Reshaping a nanobody against a DUF2479 domain-containing protein

The starting design is a 124-residue nanobody that rests its CDR2 loop along a strand of the target, with CDR3 alongside. The target is a DUF2479 domain-containing protein from Eubacteriales, possibly just one domain of it. All structures and binding effects here come from computation, and none has been measured.

Target sequence: MKINEIKALDYQTDGDLLTIPFAETSVEAVLALDSAVLTVKTDAGDPVEVLAGYALKTATVAAADPTSVTAVYTRAVDGTAAALDTISARLVESEKENKLLKAQVSAATERSDFIEDCIAEMAVQVYNDEV

Starting nanobody: QVQLVESGGGLVQTGDSLRLSCAASGRTLSIELMGWFRQAPGKERELVAAISRNEIVFYYADFAKGRFTISRDNAKNMLYLRMSSLKPEDTAVYYCAAGRTVENLLLAERYLYWGQGTQVTVSS

In silico complex, binder last:
């Protein structure tokens, strides 16, 4: 999976703590993330969830692999976190609806093409019957 | 331009705890990265632990995890290493070191300023 644009092996929440083991990255890249809005994505880049209202607490570089960085975040204590949770849920739902609507348009286009083919075949039959 | 002075080393027994201190002076606002290195006789110098100025970025060597804790007090310009459950293989000269960036913090070249070291000896 990815969080924003950085590869992550997983994420875990425990109360107000969010732990993310990032991979194939640097501590600089992890420090640059805007943790107020963290978008969880599939490896293909499809958004699945938004984790909102977090502040970076620690970033630990792995002993054997400096491209592995484990970040620990804490939830903000003000009302902004609750508002961001609401907005994030609406964003994920809107993106799912957009994907569904695109699939519905594609299906409708395929039906329309099929109907046009049927009409064209019937028109040929009517024309040929006048012979 | 930055001076680092270690203290707190000494002779202890297996299982003991010890806290190393490092006092930084001079132009300390330029320091972003601080760390502890150690060098045992016949071995290469190795990074033990590192910490960023804002106390967000950390590193611990595998032998240090669960036993050693790095911390700093920016108001006093102090760096600490609390060592617990000490073993004879922890016997080494411990060095305080400082650098200007957390980039590539495992590389000794990132540490521009070094203390003279403090001896820690752990008897069996």
């Amino acid at each position: 999976m990815k969080i924003n644009e950085i590869k992550a092996l997983d994420y875990q929440t425990d109360g107000d703590l969010l732990t993310i083991p990032f991979a194939e990255t640097s501590v600089e890249a992890v420090l640059a993330l805007d943790s107020a809005v963290l978008t969880v994505k599939t490896d293909a880049g499809d958004p699945v969830e938004v984790l909102a209202g977090y502040a970076l607490k620690t970033a630990t570089v792995a002993a054997a692999d400096p491209t592995s960085v484990t970040a620990v975040y804490t939830r903000a204590v003000d009302g902004t976190a609750a508002a961001l949770d609401t907005i994030s849920a609406r964003l994920v739902e809107s993106e799912k609806e957009n994907k569904l609507l695109k699939a519905q348009v594609s299906a409708a286009t395929e039906r329309s093409d099929f109907i046009e083919d049927c009409i064209a075949e019937m028109a040929v039959q009517v024309y040929n019957d006048e012979v | 331009q930055v001076q680092l002075v270690e203290s707190g080393g000494g002779l202890v027994q297996t299982g003991d705890s010890l806290r190393l201190s490092c006092a930084a002076s001079g132009r300390t606002l330029s320091i972003e990265l601080m760390g502890w290195f150690r060098q045992a006789p016949g071995k290469e110098r190795e990074l033990v632990a590192a910490i960023s100025r804002n106390e967000i970025v950390f590193y611990y060597a595998d032998f240090a995890k669960g036993r050693f804790t790095i911390s700093r007090d920016n108001a006093k310009n102090m760096l600490y290493l609390r060592m617990s459950s000490l073993k004879p293989e922890d016997t080494a000269v411990y060095y305080c070191a400082a650098g200007r960036t957390v980039e590539n913090l495992l590389l000794a070249e990132r540490y521009l300023y070094w203390g003279q070291g403090t001896q820690v000896t752990v008897s069996s």

Numbering runs sequentially along each chain, without an antibody scheme. In the binder's CDR2, Ile56 lies against target Leu56, Lys57 and Thr58, and its backbone hydrogen-bonds to that of target Ala59. Binder Phe58 touches target Thr58 and pairs its backbone with Ala59 and Val61. Binder Val57 meets the target's helical Val27 and Leu31, while binder Tyr59 reaches Ala63 in a target loop. From CDR3, Glu103 sits against target Glu28.

Each step makes one or more swaps in the reference, meaning the best design so far, which at first is the starting design.

Judge the Glu103Leu variant: does predicted binding drop? Yes, it drops sharply. Leucine removes the negative charge beside target Glu28, which might seem helpful, yet the variant has no reliable bound pose. A greasy side chain may be a poor neighbour for a carboxylate, though the contacts do not settle the cause.

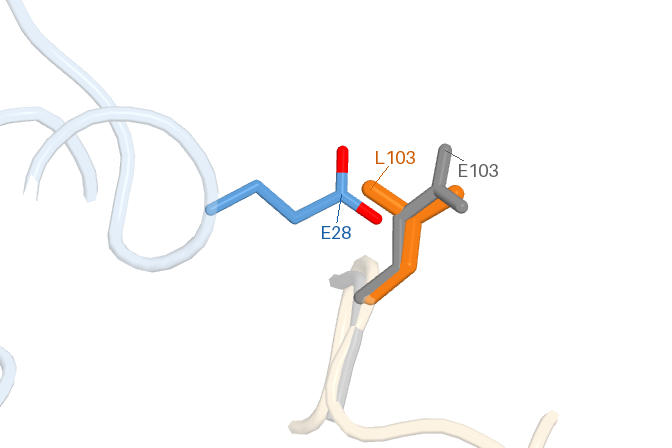
Glu103Leu beside target Glu28, with the old side chain gray, the new one orange and target residues blue. Throughout, dashed lines are the polar contacts of just the one model drawn; the discussion ignores those that don't recur across predictions.

Does Val57Pro/Glu103Asp/Leu105Val/Leu106Ala do anything to predicted binding? Yes, it weakens it greatly, leaving the pose uncertain. Proline restricts the backbone where Val57 met target Val27 and Leu31, and aspartate keeps the negative charge at 103. The other swaps shorten CDR3 leucines that grazed target Val61 and, for Leu106, Ala63. No single swap can be blamed.

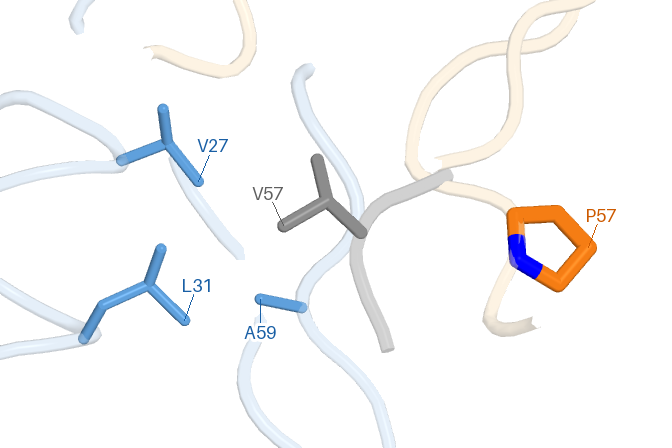
Val57Pro, laid onto the earlier design's pose, with target Val27, Leu31 and Ala59.

The Ile56His variant and the reference are predicted to bind about equally: true or false? False; the variant does far worse. Isoleucine packed along the target strand while its backbone bonded to Ala59. With histidine no dependable pose emerges, perhaps because a flat, polar ring cannot replace that compact hydrocarbon.

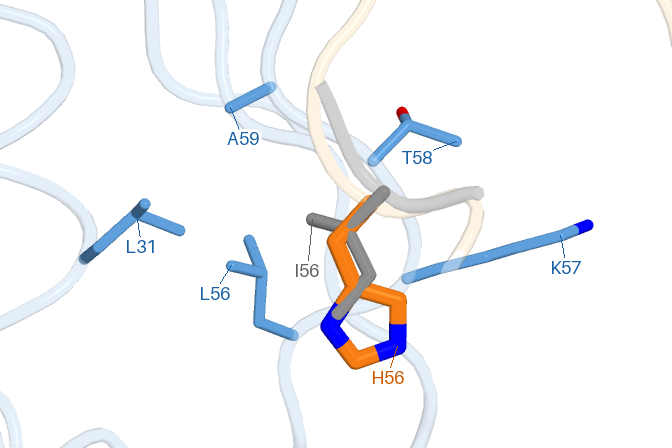
Ile56His with target Leu56, Lys57, Thr58 and Ala59.

Take Val57Tyr: does modelled binding fall? Yes, steeply, and the nanobody cannot be placed with confidence. Valine fitted against target Val27 and Leu31, and a large aromatic ring probably needs more room than this hydrophobic patch offers.

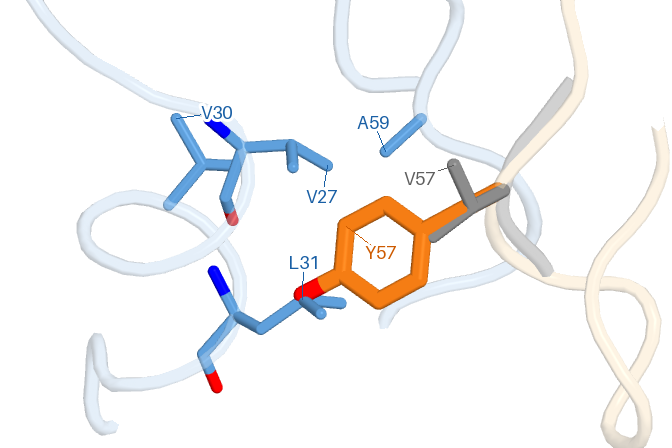
Val57Tyr, laid onto the earlier design's pose, with target Val27, Val30 and Leu31.

Does Ile56Leu make any difference to predicted binding? Yes, it weakens it severely, with no trustworthy pose remaining. Leucine matches isoleucine in size and greasiness but branches one carbon farther from the backbone. Branching at the first side-chain carbon, the beta carbon, favours an extended backbone, so isoleucine may better support the pairing with target Ala59.

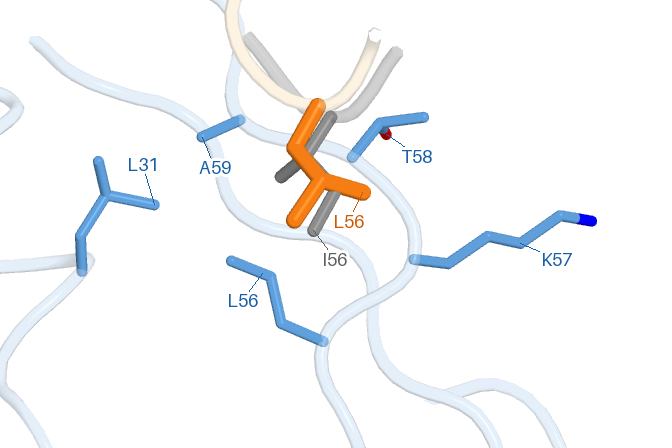
Ile56Leu with target Leu56, Lys57, Thr58 and Ala59.

Suppose Val57Ile/Phe58Leu/Val102Ile/Arg110Tyr leaves computed binding about the same: true or false? False; it is much worse, and the binding mode becomes unclear. The swaps enlarge the residue facing target Val27 and Leu31 and remove the ring that lay on target Thr58. In CDR3, Val102 had only brushed the target's helical patch, and Arg110 had no lasting contact. The CDR2 swaps are natural suspects, but neither is isolated here.

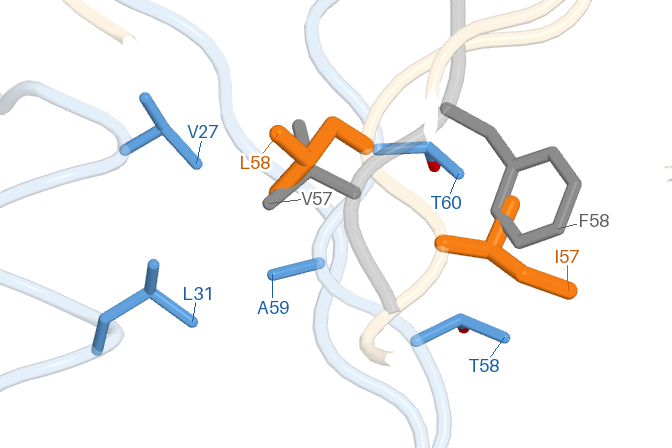
Phe58Leu and Val57Ile with target Val27, Leu31, Thr58 and Thr60.

Consider Val57Leu: does predicted binding decline? Yes, by a wide margin, and again there is no firm pose. Leucine is hydrophobic like valine, but longer and without the beta branch. Together with the tyrosine result, this suggests that the space by target Val27 and Leu31 suits a small side chain.

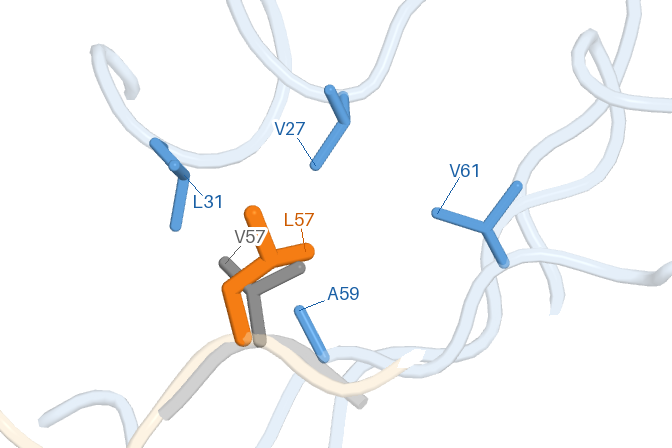
Val57Leu with target Val27, Leu31, Ala59 and Val61.

Does Tyr59Ile affect modelled binding at all? Yes, it strengthens it. Isoleucine keeps tyrosine's contact with target Ala63, and the surroundings shift. Binder Phe58 now also packs against target Thr60, and binder Tyr60 gains backbone hydrogen bonds to target Val61 and Ala63. Binder Glu103 eases away from the like charge of target Glu28. The smaller, beta-branched residue may let CDR2 lie closer along the strand. This variant becomes the reference.

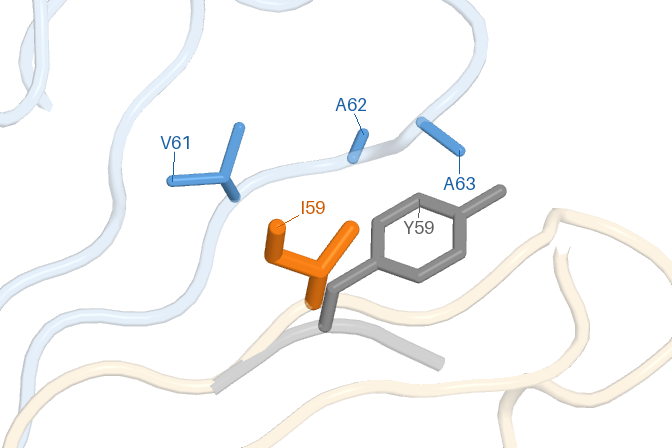
Tyr59Ile with target Val61, Ala62 and Ala63.

The Ile56Val variant and the new reference are expected to bind about equally: true or false? True. Valine preserves both the packing on target Leu56 and Thr58 and the backbone bond to Ala59. Isoleucine's extra carbon seems dispensable when the beta branch stays. With no clear gain, the reference keeps Ile56.

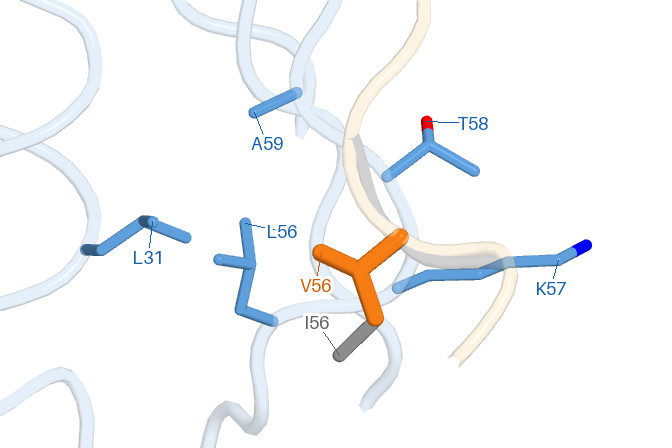
Ile56Val with target Leu56, Thr58 and Ala59.

Weigh up Ile56Phe: does predicted binding drop? Yes, heavily, and no convincing pose is found. Phenylalanine is hydrophobic, but its bulky ring and lack of a beta branch probably fit badly where isoleucine lay against target Leu56 and Thr58.

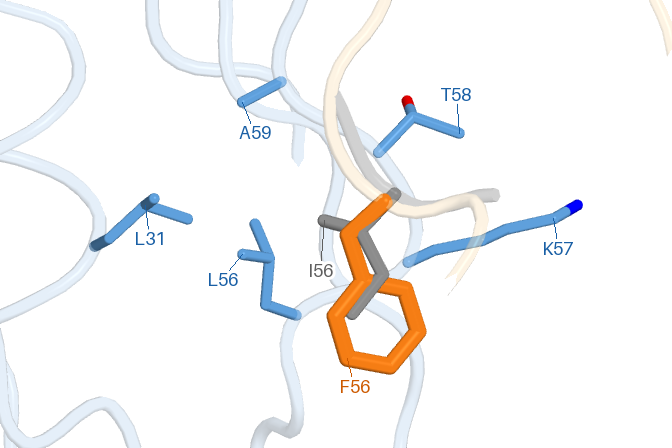
Ile56Phe with target Leu56, Thr58 and Ala59.

With Ile59 in place, does Ile56His do anything to computed binding? Yes, it weakens it drastically, and the pose is once more unresolved. The improvement farther along CDR2 apparently cannot make up for a polar ring beside target Leu56 and Thr58.

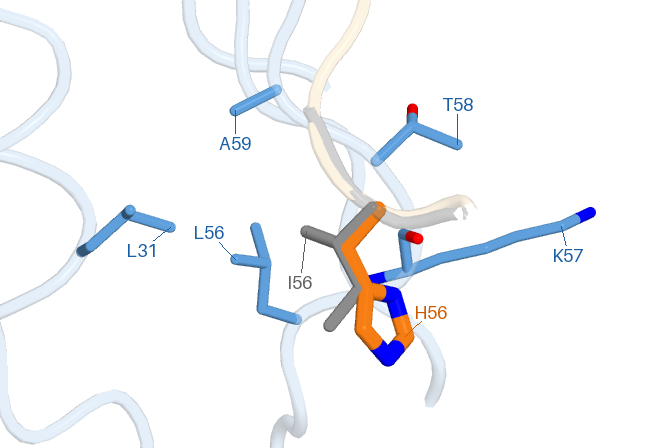
Ile56His with target Leu56, Thr58 and Ala59.

Ile56Glu is predicted to bind about as well as the reference: true or false? False; it binds far worse. Glutamate retains the backbone hydrogen bond to target Ala59 but loses the packing on Leu56 and Thr58. Backbone pairing alone therefore seems insufficient, and a flexible, charged side chain is a poor substitute for isoleucine.

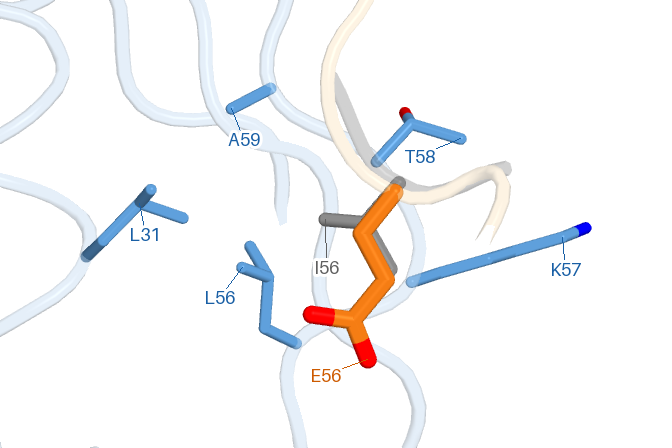
Ile56Glu with target Leu56, Thr58 and Ala59.

Judge Leu106Trp: does modelled binding fall? No, it climbs. In the reference, this CDR3 leucine packs against Ala63 and Pro66 of the target loop. Tryptophan keeps only Pro66, while binder Leu105 gains packing on target Val61 and binder Tyr60 loses its backbone bonds to Val61 and Ala63. Aromatic rings often sit well on proline, which may outweigh those losses. Trp106 is carried forward.

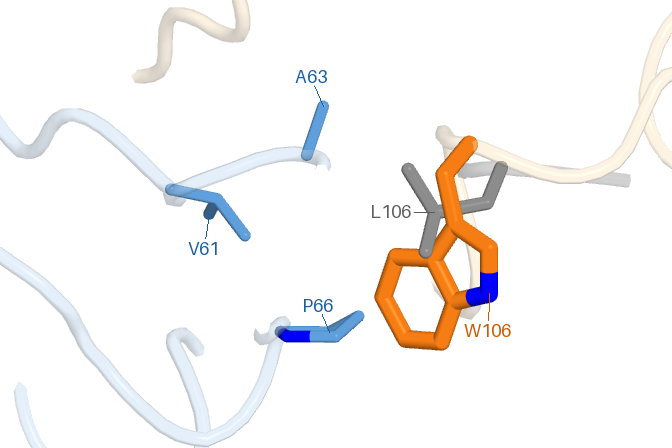
Leu106Trp with target Val61, Ala63 and Pro66.

Does Ile56Val/Val102Ile/Glu103His/Arg110Glu change predicted binding? Yes, it strengthens it. Val56 holds the same contacts as isoleucine, and Ile102 now brushes target Val27, Glu28 and Leu31. His103 hydrogen-bonds to target Glu28, which glutamate had only grazed. Position 110 still makes no lasting contact, and binder Leu105 loses its packing on target Val61. Replacing a like charge with a hydrogen-bond partner is a plausible source of the gain, but the swaps arrive together, so none can claim it. All four enter the reference.

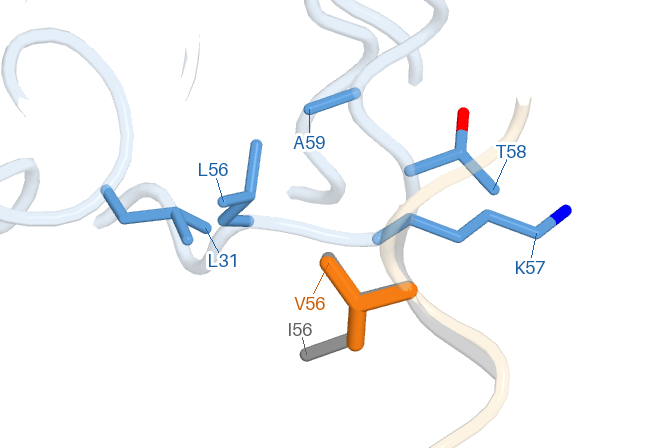
Ile56Val with target Leu56, Thr58 and Ala59.

Reverting with Trp106Leu leaves predicted binding about equal: true or false? False; the variant binds worse. Leucine touches both target Ala63 and Pro66, and binder Tyr60 recovers its backbone bonds, although binder Ile59 loses its packing on target Val61. Tryptophan is thus preferred in both backgrounds, which suggests that its broad ring on Pro66 is worth more than the restored bonds. The reference keeps Trp106.

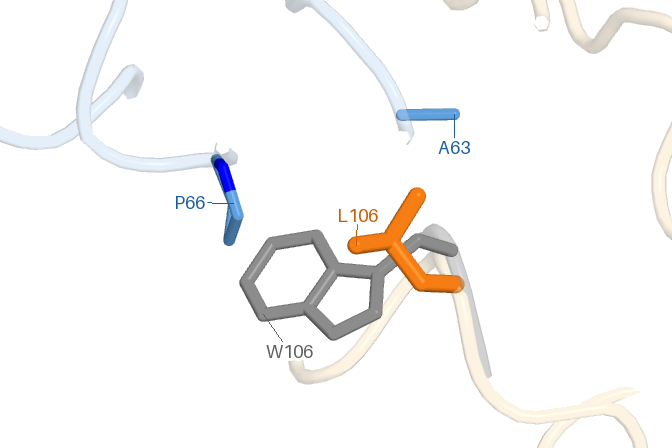
Trp106Leu with target Ala63 and Pro66.

The best design overall carries Ile56Val/Tyr59Ile/Val102Ile/Glu103His/Leu106Trp/Arg110Glu. It is predicted to bind far better than the starting design, with a confidently modelled interface.

Final nanobody: QVQLVESGGGLVQTGDSLRLSCAASGRTLSIELMGWFRQAPGKERELVAAISRNEVVFIYADFAKGRFTISRDNAKNMLYLRMSSLKPEDTAVYYCAAGRTIHNLWLAEEYLYWGQGTQVTVSS

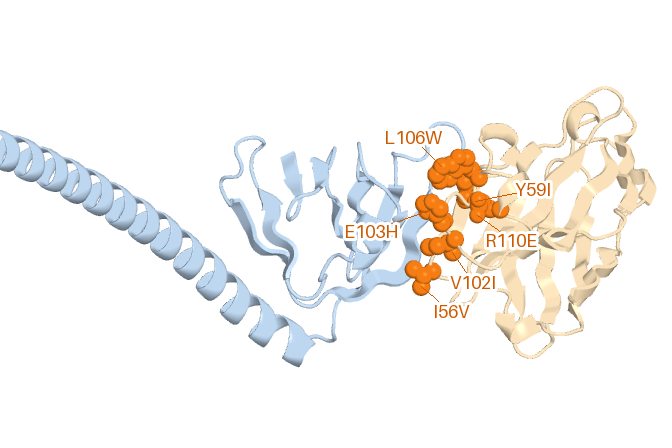
The whole final complex, with the target pale blue, the binder pale orange and the side chains that differ from the start as orange spheres.

What does this target want from a binder? The predictions favour a CDR2 whose backbone pairs with target Ala59 and Val61, supported by closely fitting hydrophobic side chains. Binder position 56 suits beta-branched valine or isoleucine, against target Leu56 and Thr58. Position 57 does best with valine, facing target Val27 and Leu31. Phe58 lies on target Thr58 and Thr60, though it is never varied alone. At 59, isoleucine is preferred to tyrosine and meets target Val61 and Ala63.

In CDR3, the predictions favour tryptophan over leucine at 106, against target Pro66. A hydrogen-bond partner for target Glu28, such as His103, looks suitable, although its separate contribution is untested, as are those of Ile102 and Glu110. They argue against leucine, rings or negative charge at 56, leucine or tyrosine at 57, and leucine at 103.